Interviewer: What surface of the target does this binder cover?

Designer: A mostly helical patch on a GCN5-related N-acetyltransferase from Bacillota, where leucines lie among charged and polar side chains. All structures and outcomes here are computed by a model, with no experimental check.

Interviewer: The target sequence is: MPYLKKIELDDLQELSTMLKDFWKTQQQDVSKGDILEDLRRLLDPKCVSYLIMSDDKQIAGFIYVNDKYGYVNNIEYLYIKDTFRGQGLGSFALLEIKQILMNKGNERVQIEVMPSNTKALKLYHHLGFDSIDTFTLSTKLPGKTKQIELMGFSFKIND

The starting minibinder, 65 residues long, is: MYFRITIIIRFAGRTYVLIVEVENPDPDVVNLRGDLEAEHAVAENGADDDAEVEIEVEQIPAPPN

In silico complex, binder last:
């Protein structure tokens, strides 16, 4: 059975590697300082963060919930290593985090998803993330955009 | 690469010395490890804003065997 394991100081090297890989999947160039700040957040005892462990006790990824900035229970990072993808570990981690937070009396769990990432949106919707809290609206998006209609307004999203 | 992290914590007339030796290719991650070790030790000993903390990081040779 897969399980979540609390991140410890001995995990810093492995976690640093996974964070670099995570940001590559997000197509973002991040500085070393950004990685160090991520590491500090993941090790903060006030934040809910876990390694995602496979059933043979290998580190398959990590999940990070930010509860510090008024966005209590925001799943900010969810990462599964390439070699562990397609095994339902992401869905497992999302469901476990929901249960952990519900057991603490926190029923509001949110995750941000790019509107263009329909595969992730479909998965999150299926797992019960079907309520819209807020929109983040920008005056400009980098790269190519396309238009959608939502709530009677035309919006631009990345293509 | 191998590093020795020496952490000296002074509070309430007491001095604590922690030594952690790590293998890590990135000195910046080692420095962060030192900061986190110090923060955890301060919390574990009930010290707070009154604690004085000194952290020293030194690159060392690989340990024998």
């Amino acid at each position: 059975m897969p399980y979540l394991k609390k991140i410890e100081l001995d995990d810093l090297q492995e976690l640093s590697t996974m964070l670099k890989d995570f940001w590559k999947t997000q197509q973002q160039d991040v500085s070393k300082g950004d990685i160090l700040e991520d590491l500090r957040r993941l090790l903060d005892p006030k934040c809910v963060s876990y390694l995602i462990m496979s059933d043979d006790k290998q580190i398959a990824g990590f999940i990070y919930v930010n509860d510090k900035y008024g966005y209590v229970n925001n799943i900010e990072y969810l990462y599964i290593k390439d070699t562990f993808r397609g095994q339902g570990l992401g869905s497992f981690a999302l469901l476990e985090i929901k249960q952990i937070l519900m057991n603490k009396g926190n029923e509001r769990v949110q995750i941000e998803v790019m509107p263009s990432n329909t595969k992730a949106l479909k998965l999150y919707h299926h797992l019960g993330f079907d309520s819209i809290d807020t929109f983040t609206l920008s005056t400009k998006l980098p790269g190519k955009t396309k238009q959608i209609e939502l709530m009677g307004f035309s919006f631009k999203i990345n293509d | 690469m191998y590093f020795r992290i020496t952490i000296i914590i002074r509070f309430a007339g007491r001095t604590y010395v922690l030594i952690v030796e790590v293998e890590n290719p990135d000195p910046d991650v080692v420095n962060l490890r030192g900061d986190l070790e110090a923060e955890h030790a301060v919390a574990e000993n009930g010290a707070d804003d009154d604690a004085e903390v000194e952290i020293e990081v030194e690159q060392i040779p690989a340990p024998p065997n």

The first trial changes binder Pro25Ile and Glu37Asp. What happens?

Designer: Predicted affinity is far lower. Loop residue Pro25 lay against target Gln13, and helix residue Glu37 against target Leu9. Losing proline's rigidity or shortening the acid could hurt, but the variant has no reliable placement to inspect.

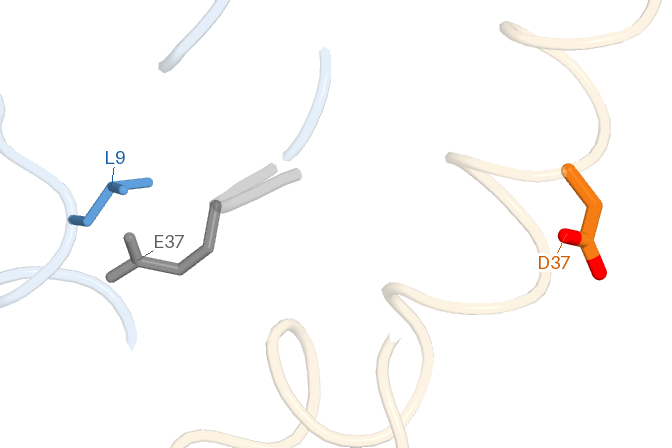
Glu37Asp near target Leu9, overlaid on the earlier pose, with the old side chain gray, the new orange and target residues blue. Dashes in these pictures mark polar contacts in a single prediction; the text counts only contacts that most of the models share.

Interviewer: What about Asp26Glu with Glu39Met?

Designer: The pair is predicted to destabilize the complex severely. Binder Asp26, in the loop, formed a salt bridge with target Lys32, and binder Glu39, in the helix, with target Arg40. Methionine cannot pair charges and glutamate alters the reach, though the uncertain pose leaves the cause open.

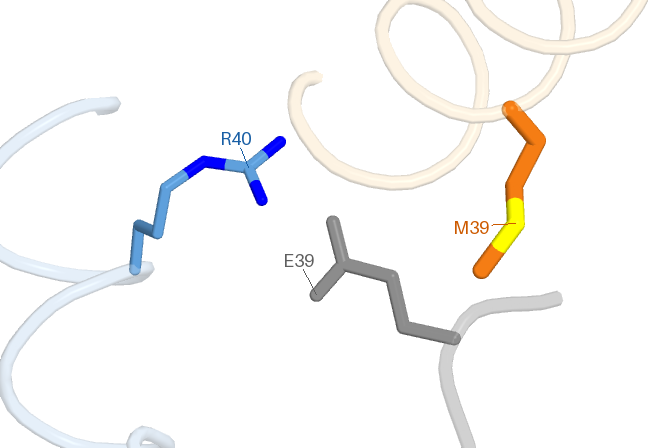
Glu39Met near target Arg40, overlaid on the earlier pose.

Interviewer: And Leu32Val in the binder's helix?

Designer: It is predicted to stabilize the complex, and becomes the current lead. Leucine touched target Leu36 and Leu39, whereas valine touches target Leu36 and Arg40. Binder Val29 now reaches target Leu12 and Leu39, suggesting that the smaller side chain lets the helix settle differently. Binder Glu39 loses its salt bridge, and binder His40 leaves target Leu9.

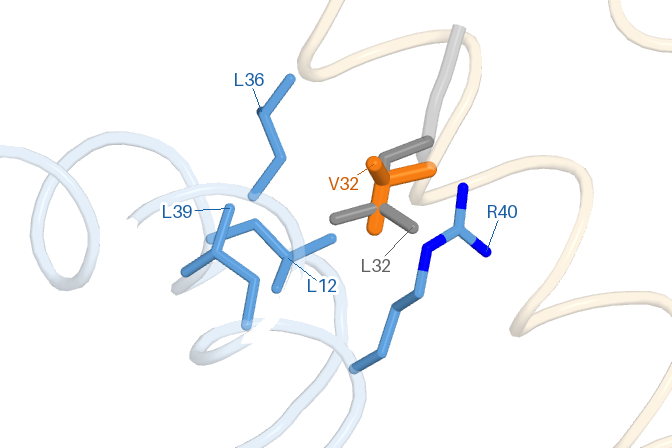
Leu32Val with target Leu12, Leu36, Leu39 and Arg40.

Interviewer: How do Ile8Thr, Asp35Glu and Asp50Pro fare?

Designer: Predicted affinity is higher, so all three carry forward. Binder Glu35 keeps aspartate's salt bridge to target Arg40 but not its packing there. Binder positions 8, in a strand, and 50, in a loop, make no lasting target contact. The contacts don't explain the gain.

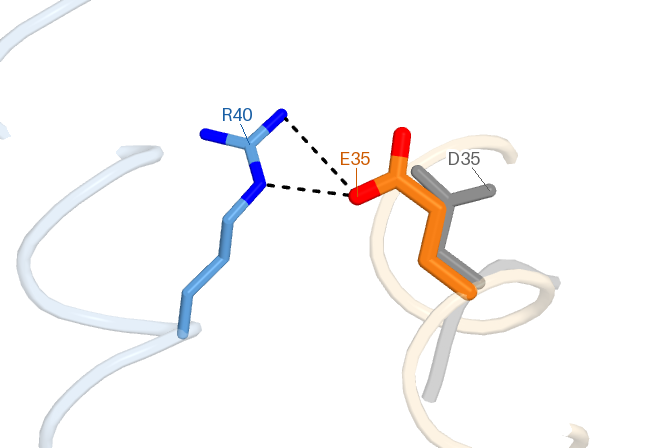
Asp35Glu with target Arg40.

Interviewer: What does Asp28Asn do?

Designer: It is predicted to destabilize the complex greatly. Binder Asp28, early in the helix, touched target Leu36 and Lys32, forming a salt bridge with the lysine. Asparagine keeps only the leucine contact, and the binder shifts. Since the side chains are similar in size, the charge probably matters.

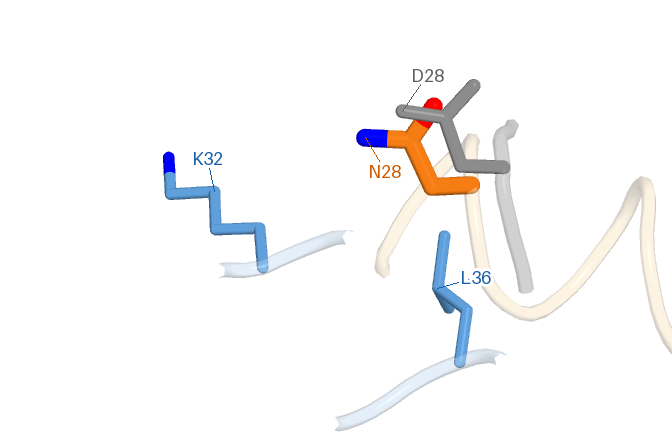
Asp28Asn with target Lys32 and Leu36.

Interviewer: Next come Val30Thr and His40Arg, both in the helix.

Designer: Together they give higher predicted affinity and become the current lead. Binder Val30 had no stable contact, but threonine's hydroxyl hydrogen-bonds to target Gln13. Binder His40 had come to touch target Pro45 and hydrogen-bond to the backbone of target Leu43; arginine instead rests on target Leu9. Binder Val22 and the Asp26 backbone also engage target Gln13 as binder Pro25 leaves it, and Asp26 gains a salt bridge to target Lys20. Either change could be responsible.

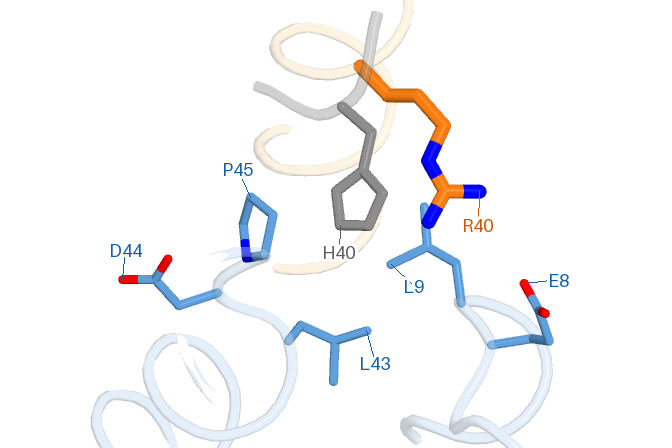
His40Arg with target Leu9, Leu43 and Pro45.

Interviewer: How about Arg33Gln with Leu36Val?

Designer: Predicted affinity falls steeply, and no convincing pose emerges. Binder Arg33 lay across target Leu9, Asp10 and Leu12, pairing its charge with Asp10. Binder Leu36 met target Leu9 and Leu43. Losing charge and nonpolar reach together may undermine the middle of the helix.

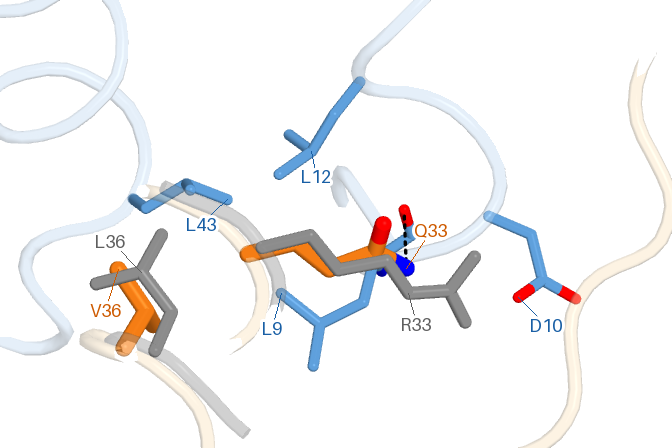
Arg33Gln and Leu36Val with target Leu9, Asp10, Leu12 and Leu43.

Interviewer: And Val32Leu with Glu37Leu?

Designer: The complex is predicted to be much less stable. Binder Leu37 still touches target Leu9, but binder Leu32 trades target Leu36 and Arg40 for Leu39. Binder Val22 and Asp26 lose their links to target Gln13, and the salt bridge to target Lys20 goes. The bulkier residue at 32 may unseat the helix.

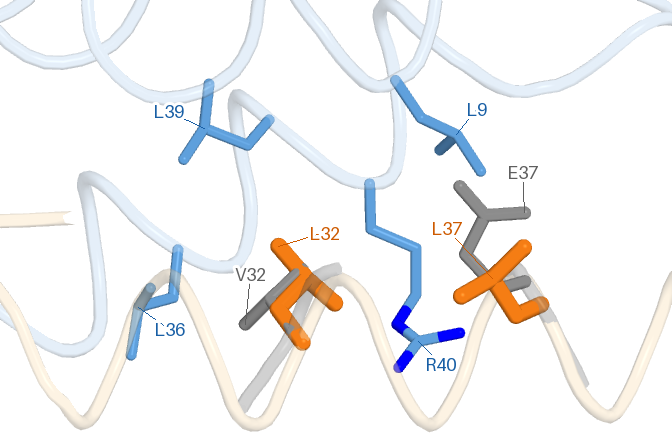
Val32Leu and Glu37Leu with target Leu9, Leu36, Leu39 and Arg40.

Interviewer: What follows from Asn31Asp, Arg33Gln and Ala47Asp?

Designer: A large drop in predicted affinity. Binder Gln33 keeps target Leu9 and Leu12 and hydrogen-bonds to Leu9's backbone, but the salt bridge to target Asp10 disappears, as does binder Asp26's to target Lys20. Neither new aspartate engages the target steadily.

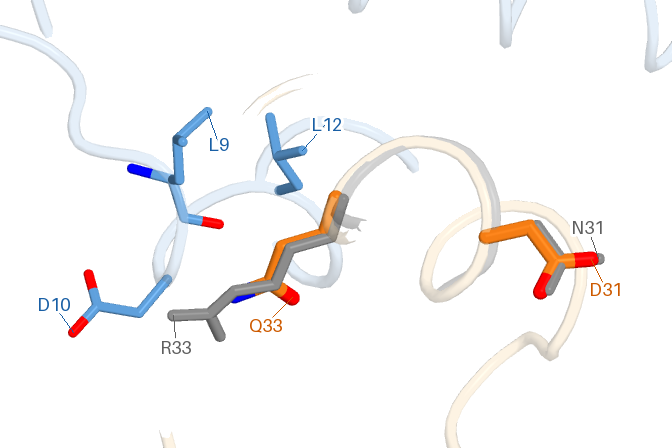
Arg33Gln and Asn31Asp with target Leu9, Asp10 and Leu12.

Interviewer: What about Val32Leu, Arg33Gln and Gly34Ala?

Designer: Predicted affinity is lower. Binder Leu32 adds target Leu39 to valine's contacts, but binder Gln33 lets go of target Asp10, and binder Leu36 leaves target Leu43. Position 34 stays clear of the target. The added packing apparently cannot offset those losses.

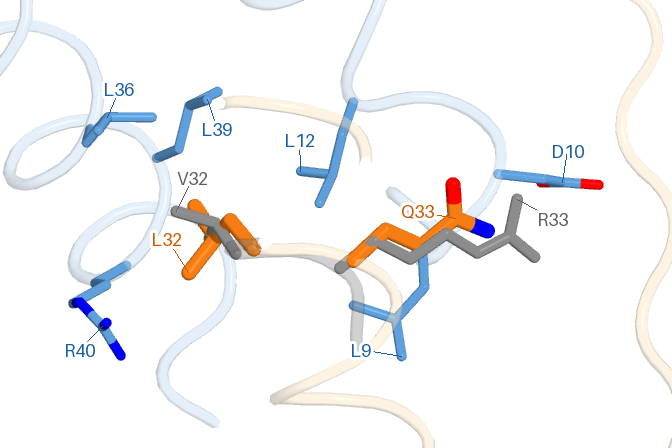
Arg33Gln and Val32Leu with target Leu9, Asp10, Leu12, Leu36, Leu39 and Arg40.

Interviewer: And Glu37Arg alone?

Designer: It is predicted to destabilize the complex sharply, leaving no trustworthy pose. Binder Glu37 touched target Leu9 without a salt bridge to the target, so contacts explain little. A positive charge near binder Arg33 and Arg40 might disturb the helix.

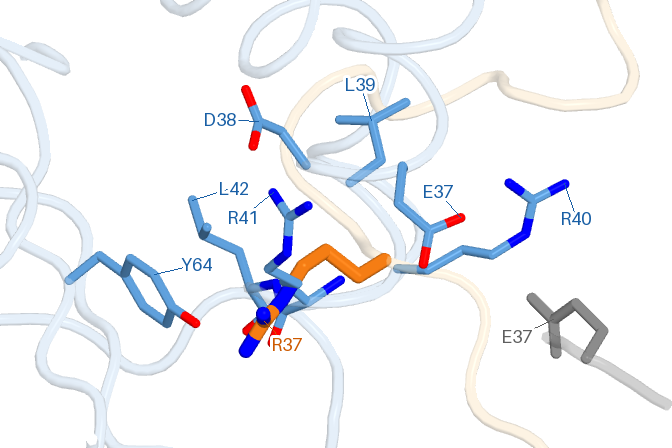
Glu37Arg overlaid on the earlier pose, with target residues including Leu39, Arg40 and Tyr64.

Interviewer: How do Val29Leu and Val32Leu fare?

Designer: They lower predicted affinity. Binder Val29 nestled among target Leu12, Gln13, Ser16 and Leu39, while leucine keeps only Gln13 and Ser16. Binder Leu32 swaps target Leu36 for Leu39, and binder Val22 and Asp26 again lose target Gln13. Larger side chains seem to fit less snugly here.

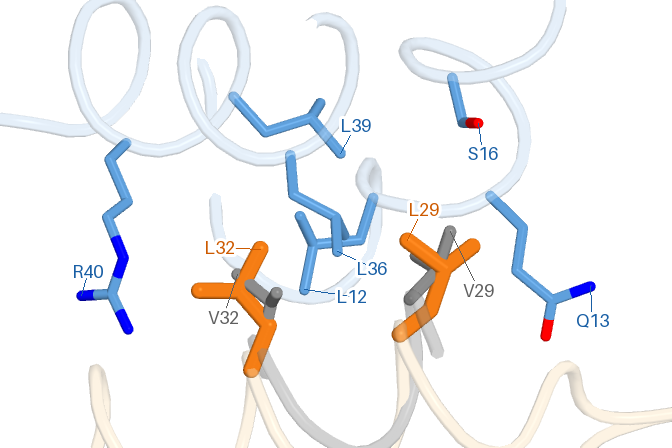
Val29Leu and Val32Leu with target Leu12, Gln13, Ser16, Leu36, Leu39 and Arg40.

Interviewer: What of Asn31Asp, Arg33Gln and Leu36Val?

Designer: Predicted affinity is much lower, with no dependable pose. Binder Asn31 had no steady partner, so suspicion falls on the shortened side chains at 33 and 36, which both covered target Leu9.

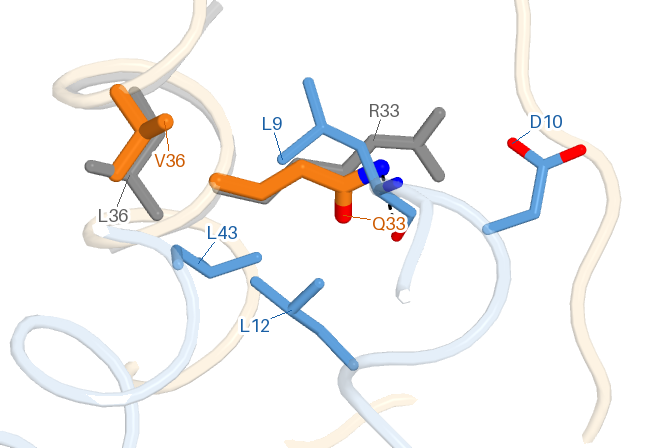
Arg33Gln and Leu36Val with target Leu9, Asp10, Leu12 and Leu43.

Interviewer: And Ile9Val, Val32Leu and Arg33Gln?

Designer: These are predicted to destabilize the complex markedly. Binder Gln33 touches target Leu12 and bonds to the backbone of target Leu9, but loses arginine's packing on Leu9 and its salt bridge. Binder Leu32 gains target Leu39 and binder Val20 meets target Asp10, apparently without compensating. Binder position 9, in a strand, has no regular target contact.

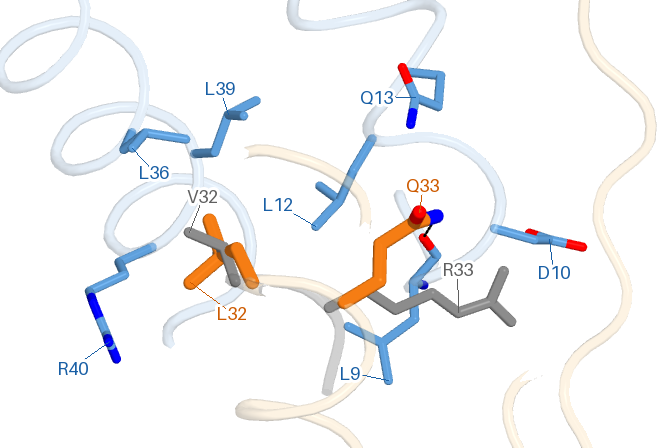
Arg33Gln and Val32Leu with target Leu9, Asp10, Leu12, Leu36, Leu39 and Arg40.

Interviewer: What about just Asn31Asp and Arg33Gln?

Designer: Predicted affinity is far lower. Glutamine again bonds to the backbone of target Leu9, while the salt bridges to target Asp10 and Lys20 vanish. So Ala47Asp is not needed for the earlier loss.

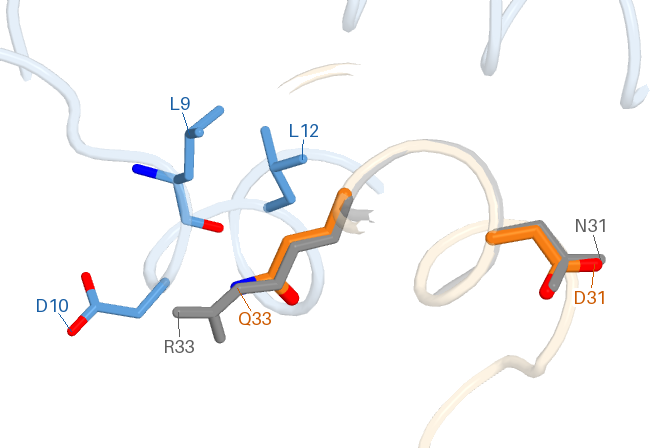
Arg33Gln and Asn31Asp with target Leu9, Asp10 and Leu12.

Interviewer: And Phe11Tyr, Arg33Gln and Leu36Val?

Designer: The complex is predicted to be strongly destabilized, and its pose is uncertain. Binder Phe11, in a strand, had no lasting target contact. The other two changes probably weaken the hold around target Leu9, as they lose heavily without Phe11Tyr too.

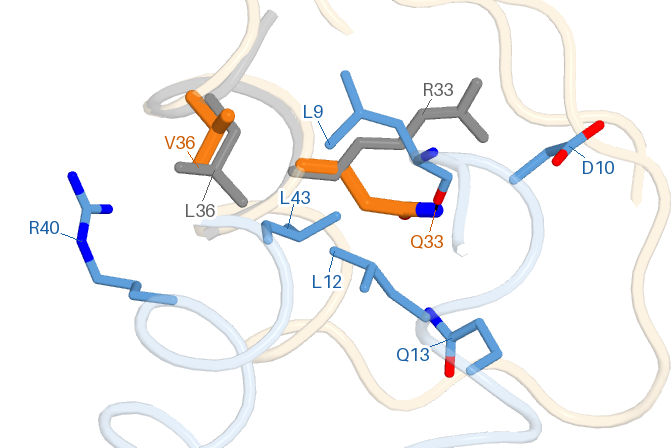
Arg33Gln and Leu36Val with target Leu9, Asp10, Leu12 and Leu43.

Interviewer: Which design is best overall?

Designer: The one carrying Ile8Thr, Val30Thr, Leu32Val, Asp35Glu, His40Arg and Asp50Pro. Its predicted affinity is far higher than the starting design's, and its interface is confidently modelled.

Its sequence is: MYFRITITIRFAGRTYVLIVEVENPDPDVTNVRGELEAERAVAENGADDPAEVEIEVEQIPAPPN

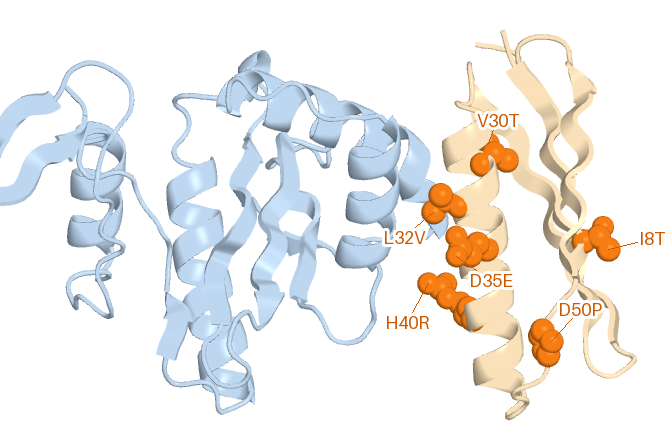
The final complex, with the target pale blue, the binder pale orange and side chains that differ from the start as orange spheres.

Interviewer: What does this target want from a binder?

Designer: The predictions favor compact valines at binder positions 29 and 32, against the target's leucines, with binder Leu36 covering target Leu9 and Leu43. Binder Glu37 and Arg40 also rest on target Leu9. Around that core, they favor complementary charges: binder Asp26 and Asp28 for target Lys32, Asp26 also for target Lys20, binder Arg33 for target Asp10, and binder Glu35 for target Arg40. Binder Thr30 and the Asp26 backbone supply hydrogen bonds to target Gln13.

They argue against neutralizing binder Asp28, enlarging Val32 or reversing the charge of Glu37. Every variant with Arg33Gln or Leu36Val also has lower predicted affinity, though neither change appears alone.